The target was a DUF2325 domain-containing protein from Sandaracinus amylolyticus.

Target sequence: MRLALIGGISRSADTYRKLAGDMGHALEVHDGEVGGRGSVGLRSVIARADVVLVLTDVNSHGAVGIARREAREAGKPAVLLRRCGLARLRALLETL

Starting nanobody, numbered sequentially along the chain: EVQLVESGGGLVQAGGSLRLSCVASGISISSRHMAWYRQPPGNERDWVATIFPKHSIYADSVKGRFTVSRDNAKNTLYLQMNSLEPEDTATYYCWDQDRGIWGQGTLVTVSS

Backbone model:
Amino acid sequence: MRLALIGGISRSADTYRKLAGDMGHALEVHDGEVGGRGSVGLRSVIARADVVLVLTDVNSHGAVGIARREAREAGKPAVLLRRCGLARLRALLETL
Amino acid sequence: EVQLVESGGGLVQAGGSLRLSCVASGISISSRHMAWYRQPPGNERDWVATIFPKHSIYADSVKGRFTVSRDNAKNTLYLQMNSLEPEDTATYYCWDQDRGIWGQGTLVTVSS
Repeated sequence: MRLALIGGISRSADTYRKLAGDMGHALEVHDGEVGGRGSVGLRSVIARADVVLVLTDVNSHGAVGIARREAREAGKPAVLLRRCGLARLRALLETL
Repeated sequence: EVQLVESGGGLVQAGGSLRLSCVASGISISSRHMAWYRQPPGNERDWVATIFPKHSIYADSVKGRFTVSRDNAKNTLYLQMNSLEPEDTATYYCWDQDRGIWGQGTLVTVSS
């Protein structure tokens, strides 16, 4: 299935995408930035996703709220995560 | 015509249980991404649980208390709600994520 990970700076994004891909999923990463054109990109990423993962430790409170609202409006589940390293992503993907 | 019809709501005391049903017609719910949402009085609609073809995920507030399931032969989605709390009071809606179709809702009231 397709997942959106909201709130990571993408230095490790290729590693996260590969992990998801090896487990039969597709991962799209968005940095959580919603100013200017960022909100258009966020809505598009959420619209493509089956599950939205929102990182609460790297996003501002406002950015978390916007991501949650966009997921709600698109009818997509939003899972809030305080941290998401590779081990936690793997554990989450095993429940899907 | 595609329809989702929820039932099983009612008044229950805290600590009690209810099972909600969502009967689909016009489509098969087999292999679909189906979900339960709830709208507490005066608040926005919140995600409760989603069932995928092989797995289910839950909002943190209901994990361990609620179980989503489906019966493909009856074309019916279920939500088993245990250890109910007053905060679970809401109108519960069935959602077909693939088609973007809502049911009409069933009211659950949990009294203390």

Every structure and binding effect described here was computed, not measured.

We began with His33→Val in the binder's CDR1 and Ile57→Phe in CDR2, and predicted affinity fell sharply. His33 had hydrogen-bonded to the target's Asp50, while Ile57 had rested against the target's Val51 and Pro77. Valine cannot make that bond, and phenylalanine may have been too bulky, but the variant could not be placed reliably enough to tell. The starting design remained the template, the best design so far and the basis for the next step.

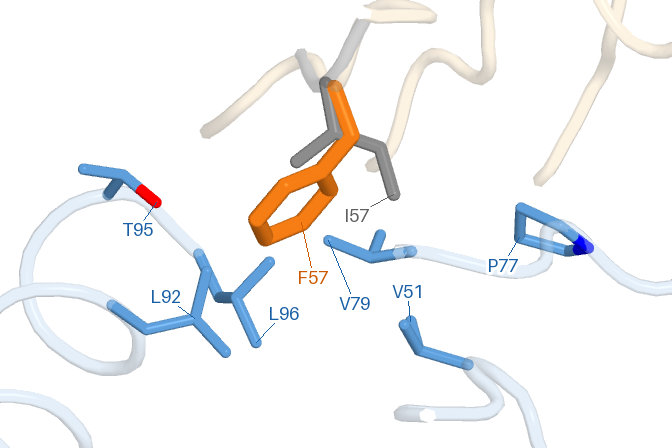
Ile57→Phe is laid onto the template's pose near target Val51, Pro77 and Val79, with the old side chain gray, the new one orange and target residues blue. Dashes in these pictures mark polar contacts in a single prediction; the text counts only contacts that most of the models share.

The next step paired Ile57→Phe with Thr50→Val, also in CDR2, and gave a large predicted loss. The binder's Thr50 had only grazed the target's Pro77, and again no dependable complex emerged. The shared phenylalanine was the natural suspect, although it was never tested alone.

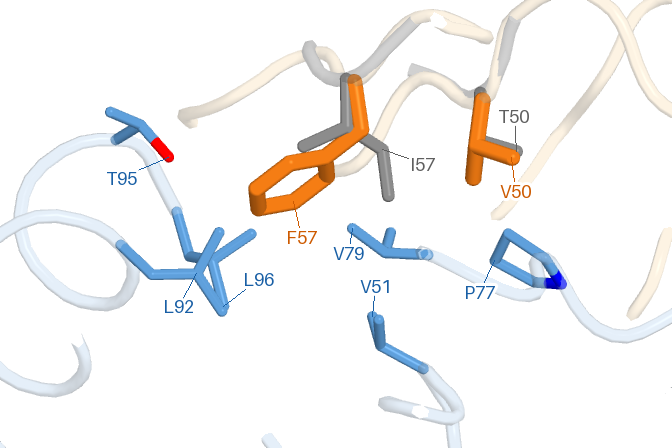
Ile57→Phe and Thr50→Val are laid onto the template's pose beside target Val51, Pro77 and Val79.

Then came Ser56→Ala in CDR2, which left predicted affinity essentially unchanged. Serine and alanine both just brushed the target's Thr95, so the hydroxyl seemed to contribute little in this setting. The mutation was not kept.

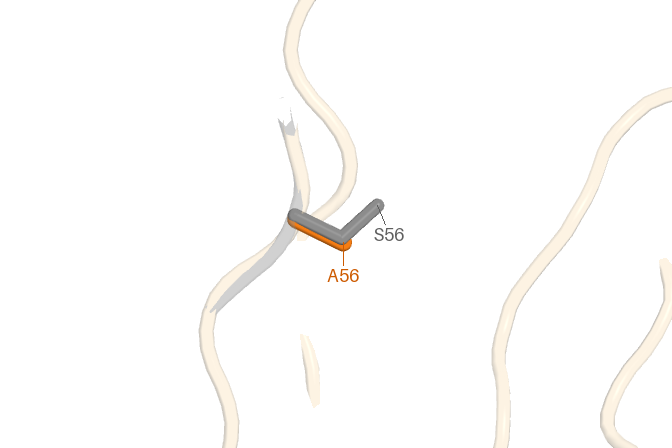
Ser56→Ala is shown with no target residue near enough to draw.

His33→Ser together with Phe52→Leu was strongly disfavored by the calculation. Phe52, in CDR2, had covered the target's Met1 and Val51, a nonpolar patch well suited to a broad ring. Shrinking it and Asp50's histidine partner at once may have removed too much contact, though the variant's position was too uncertain to confirm this.

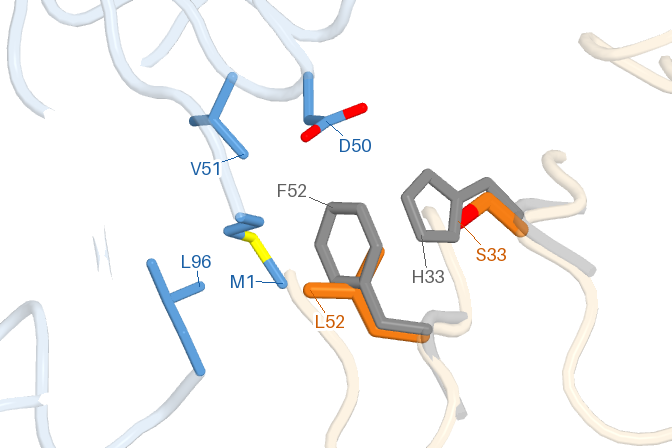
Phe52→Leu and His33→Ser are laid onto the template's pose near target Met1, Asp50, Val51 and Leu96.

With His33→Arg and Ser56→Lys, predicted affinity fell steeply. Arg33 formed a salt bridge with the target's Asp50 in place of the histidine's hydrogen bond, and Lys56 skimmed the target's Thr95 as serine had. These contacts did not explain the loss, but they showed that an attractive charge pair was no guarantee of a better design.

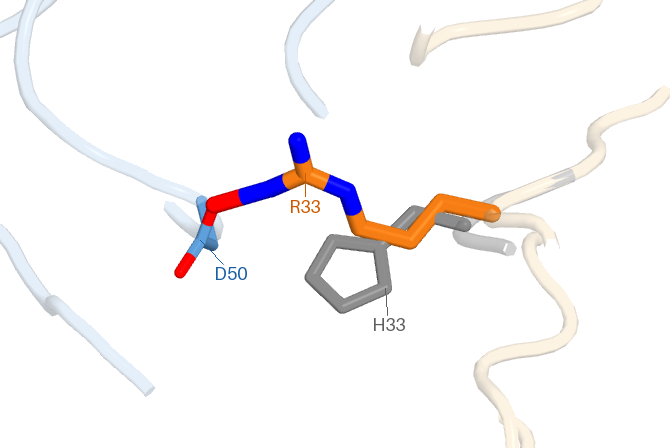
His33→Arg is shown with the target's Asp50.

Next we had His55→Gly and Ile57→Val, both in CDR2, and predicted affinity rose. His55 had lain against the target's Thr95 and Leu96 and hydrogen-bonded to their backbone, whereas glycine made only a glancing contact. Val57 kept the target's Pro77 but exchanged Val51 for Val79, and the binder's Thr50 now pressed against Pro77 too.

Smaller residues may have let CDR2 settle more comfortably, outweighing the lost hydrogen bonding. Neither mutation could be credited alone, and both went into the template.

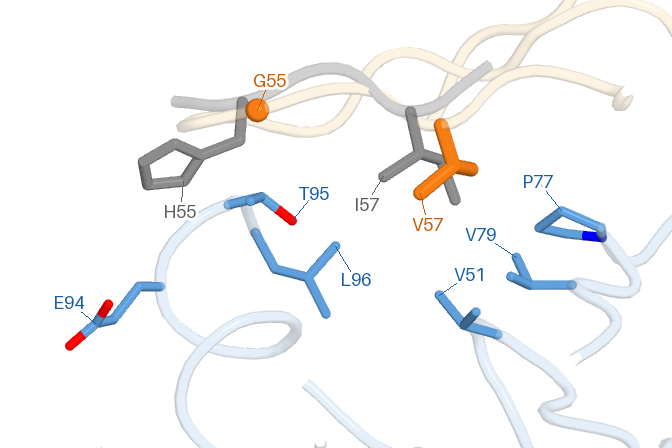
Ile57→Val and His55→Gly are shown with target Val51, Pro77, Val79, Thr95 and Leu96.

On that template, Lys54→Asp and Val57→Leu brought a large predicted loss. The binder's Lys54 had been at the fringe of the target's Thr95 and Leu96, and Val57 had sat on Pro77 and Val79. The variant had no reliable placement. Leucine, which branches farther from the backbone than valine or isoleucine, may have fitted poorly, or the charge reversal at 54 may have been responsible.

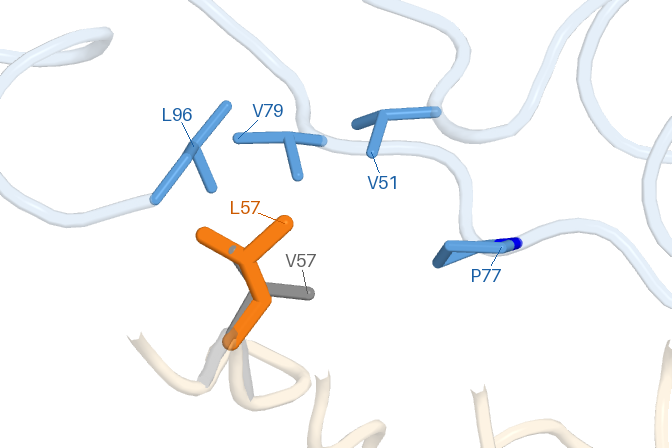
Val57→Leu is laid onto the template's pose near target Val51, Pro77, Val79 and Leu96.

Phe52→Ile with Gly55→Ser was disfavored by the calculation. The binder adopted a different pose, in which Ile52 met the target's Pro77 instead of the Met1, Val51 and Leu96 that the ring had covered. Ser55 had no lasting contact. Hydrophobicity alone was perhaps not enough at position 52, although the serine clouded that reading.

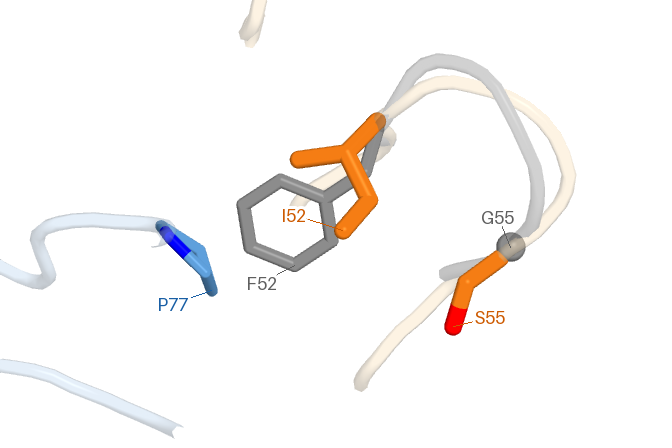
Phe52→Ile and Gly55→Ser are shown near target Pro77, with the old binder laid onto the new pose.

The following step was Phe52→Arg alone, and predicted affinity fell a long way. No trustworthy pose remained, and this time a single mutation was responsible. A flexible, charged side chain was presumably a poor match for the target's Met1, Val51 and Leu96, even with its Asp50 nearby.

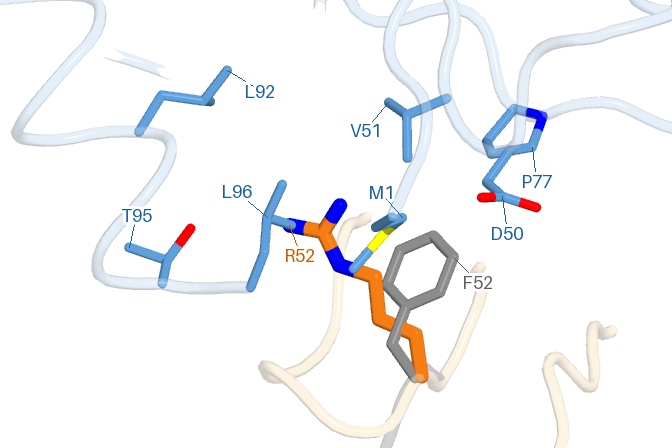
Phe52→Arg is laid onto the template's pose among target Met1, Asp50, Val51 and Leu96.

For His33→Asn with Phe52→Lys, the result was a heavy predicted loss. In the template, His33 had touched the target's Met1 as well as bonding to Asp50, and Phe52 had shared Met1 with it. The variant could not be positioned with confidence. Lysine may have had the same difficulty as arginine, though asparagine's part was unknown.

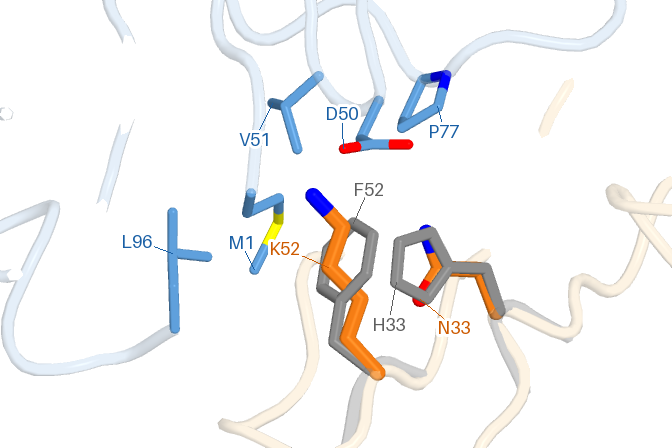
Phe52→Lys and His33→Asn are laid onto the template's pose near target Met1, Asp50, Val51 and Leu96.

We then came to Lys54→Asn in CDR2 and Gln97→Arg in CDR3, which the calculation strongly disfavored. Gln97 had hydrogen-bonded to the backbone of the target's Asp50 and leaned on its Lys76, while the binder's Lys54 had made only slight contact. Arginine might have been repelled by Lys76, but with two mutations and an uncertain pose, that remained a guess.

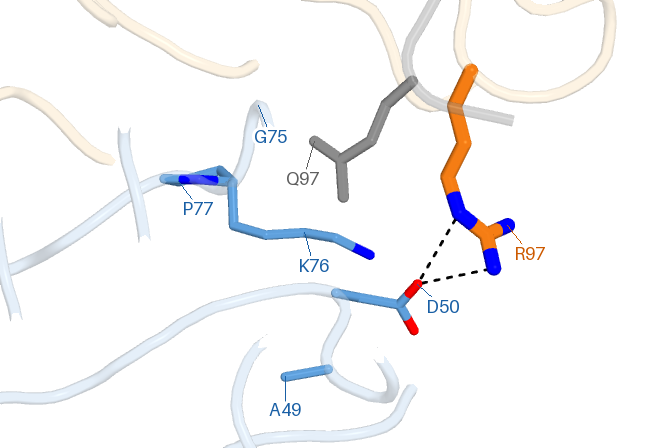
Gln97→Arg is shown near target Asp50, Gly75, Lys76 and Pro77.

Gly100→Arg, in CDR3, made no appreciable difference to predicted affinity. Neither residue engaged the target consistently, yet the pose shifted. The binder's Asp46 gained a salt bridge to the target's Arg72, its Pro53 reached Leu96, and its Lys54 formed a backbone hydrogen bond with Thr95. Meanwhile the binder's His33 let go of Asp50, and its Tyr37 lost a bond to the Lys76 backbone. The changes apparently balanced, and the template stayed as it was.

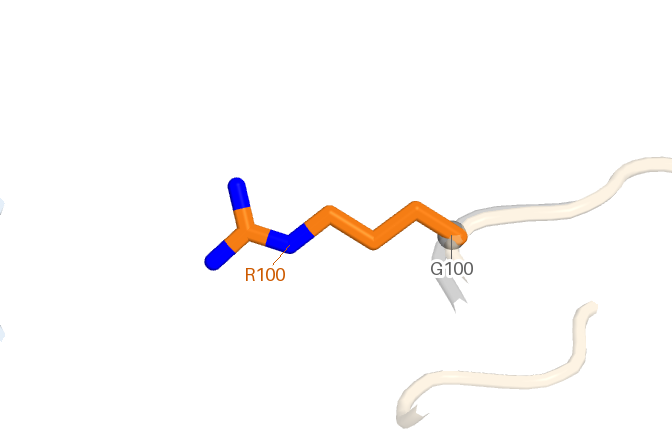
Gly100→Arg is shown with the old binder laid onto the new pose and no target residue near enough to draw.

Phe52→His, on its own, produced a large predicted loss. The pose changed, and histidine ended up against the target's Pro77, away from Met1, Val51 and Leu96. A smaller, more polar ring seemed unable to hold that patch, suggesting that phenylalanine's size and nonpolar character both mattered.

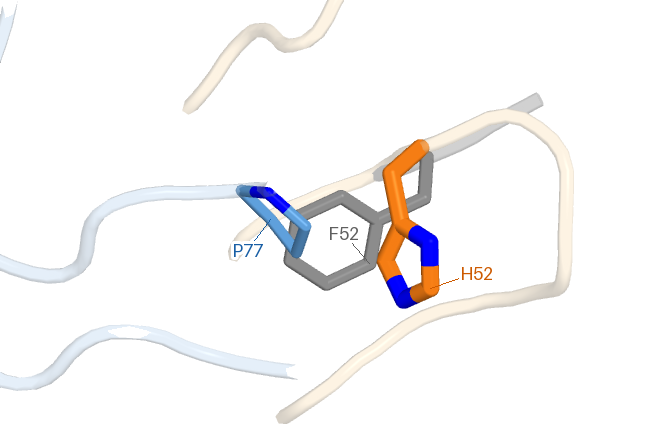
Phe52→His is shown near target Pro77, with the old binder laid onto the new pose.

In CDR1, Arg32→Asp and His33→Pro gave a predicted gain. Position 32 had no regular target contact before or after. Proline gave up the histidine's contacts with the target's Met1 and Asp50, and the binder's Asp98 moved close to Asp50, an unfavorable pairing of like charges.

The contacts therefore did not explain the gain. Proline may have stiffened the loop helpfully, but its effect could not be separated from the aspartate's. The side-chain bond to Asp50 was evidently dispensable here, and both mutations joined the template.

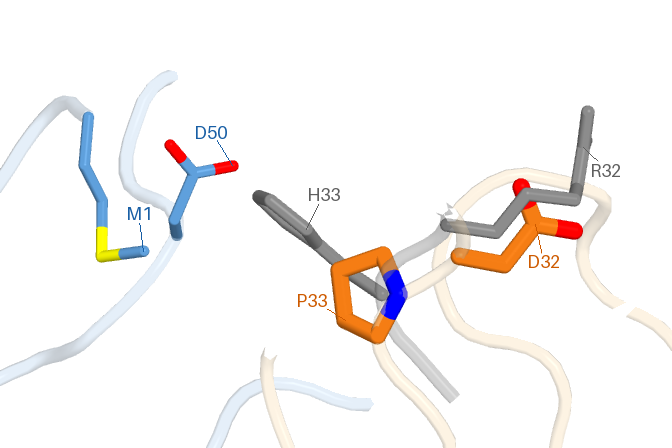
His33→Pro and Arg32→Asp are shown with target Met1 and Asp50.

Ser56→Ala then returned on this template, and predicted affinity rose. Serine had made no persistent contact, and alanine only brushed the target's Thr95, but its neighbors rearranged. The binder's Pro53 met the target's Met1, and Lys54 settled against Thr95 with a backbone-to-backbone hydrogen bond. The binder's Phe52 left Val51, and its Val57 left Pro77.

Alanine probably acted through the shape of CDR2, and it was kept. A mutation that had been neutral earlier was thus favored once the residues around it had changed.

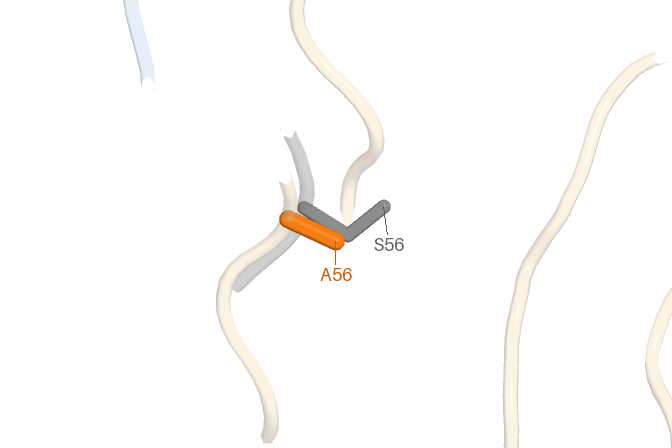
Ser56→Ala is shown in the updated template, with no target residue close enough to appear.

After Pro33→Tyr and Gly55→Ser, predicted affinity fell markedly. Pro33 had by now been resting on the target's Met1, whereas tyrosine lay against Asp50. Gly55 had bonded to the target's Thr95 backbone through its own backbone; serine also bonded there and touched Leu96.

The binder's Phe52 regained Val51, but its Pro53 lost Met1 and its Lys54 lost Thr95. The larger residues seemed to have undone the loop arrangement of the previous step, though either could have been the cause.

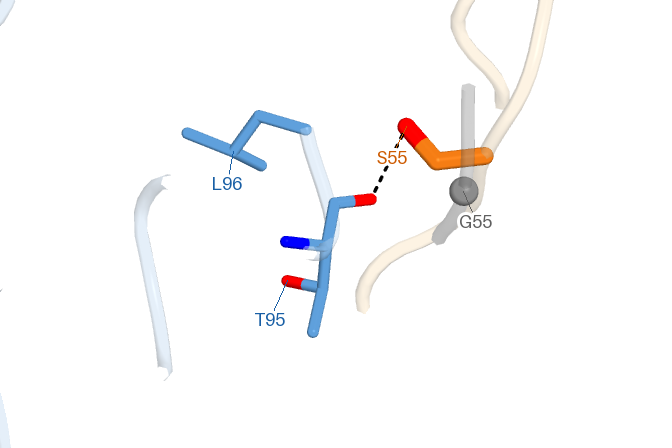
Gly55→Ser is shown beside target Thr95 and Leu96.

Lys54→Ser in CDR2, combined with Trp95→Leu in CDR3, was heavily disfavored by the calculation. The binder's Trp95 had lain against the target's Gly75 and hydrogen-bonded to its backbone. Leucine kept the contact but had no ring NH to donate. Ser54 bonded to the target's Leu96 backbone, giving up lysine's hold on Thr95.

The backbone bond to the target's Thr95 moved from the binder's Gly55 to Ala56, and Pro53 left Met1. The binder's Phe52 and Val57 recovered Val51 and Pro77, which apparently did not compensate for weakening two parts of the interface at once.

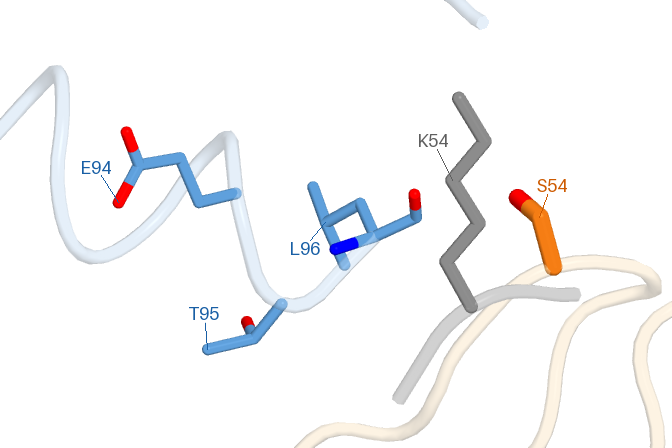
Lys54→Ser is shown with target Glu94, Thr95 and Leu96.

Phe52→Val and Gly55→Asn led to a large predicted loss. Phe52 had spanned the target's Met1, Asp50 and Leu96, and Gly55 had bonded to the Thr95 backbone. No credible pose was found. Valine probably covered too little surface, and asparagine may have disturbed the loop.

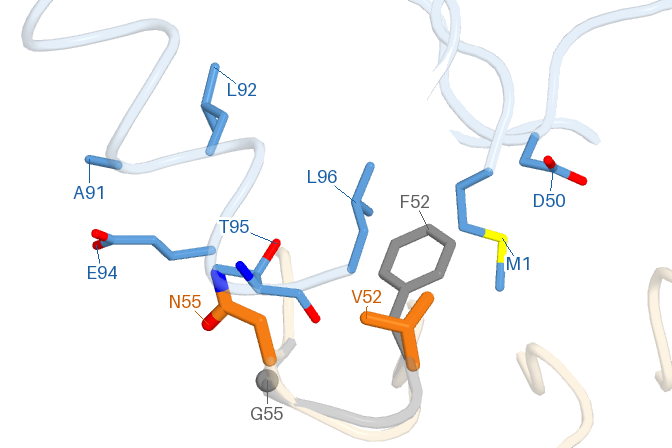
Phe52→Val and Gly55→Asn are laid onto the template's pose near target Met1, Asp50, Thr95 and Leu96.

The best design overall therefore carried Arg32→Asp, His33→Pro, His55→Gly, Ser56→Ala and Ile57→Val. It showed a large predicted gain over the start, and its interface was modelled with confidence.

Final sequence: EVQLVESGGGLVQAGGSLRLSCVASGISISSDPMAWYRQPPGNERDWVATIFPKGAVYADSVKGRFTVSRDNAKNTLYLQMNSLEPEDTATYYCWDQDRGIWGQGTLVTVSS

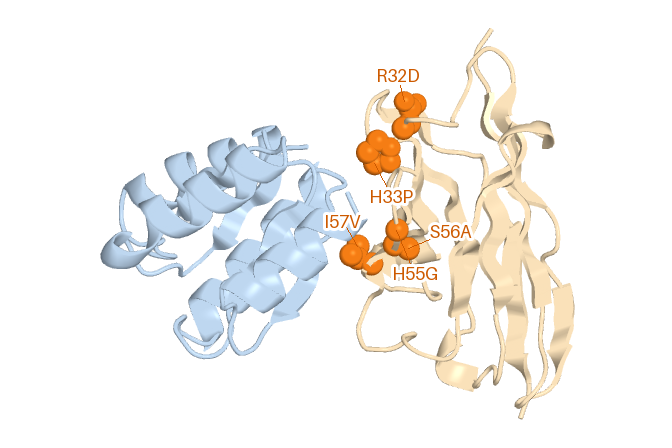
The whole final complex is shown with the target pale blue, the binder pale orange and the side chains that differ from the start as orange spheres.

So what did this target want from a binder? Most clearly, the predictions favored a large, nonpolar ring at binder position 52, over the target's Met1 and Leu96. Arginine and histidine each brought a large predicted loss there, and no pair of mutations that replaced the phenylalanine was favored.

Around that ring, the calculation preferred compact residues: Pro33 and Pro53 against the target's Met1, Gly55 and Ala56 near Thr95, and Val57 on Val79. In this arrangement, the binder's Lys54 and Gly55 hydrogen-bonded through their backbones to the target's Thr95. Asp32 accompanied the proline at 33 without an evident interface role.

Along the target's Gly75 to Ala78 stretch, the favored design offered aromatic side chains and hydrogen-bond donors. The binder's Tyr37 and Trp95 bonded to exposed backbone, Trp47 and Thr50 lay on Pro77, and Gln97 leaned on Lys76 while bonding to the Asp50 backbone. The binder's Glu44 paired with the target's Arg72. Tyr37, Glu44 and Trp47 were never varied, so their importance was inferred only from the model.

The predictions argued against charged or smaller residues at 52 and, on evidence from paired mutations only, against phenylalanine or leucine at 57, serine or asparagine at 55, and replacing Lys54, Trp95 or Gln97. They gave little reason to chase the charge on the target's Asp50, favoring instead nonpolar coverage and a compact CDR2 that met the target's backbone.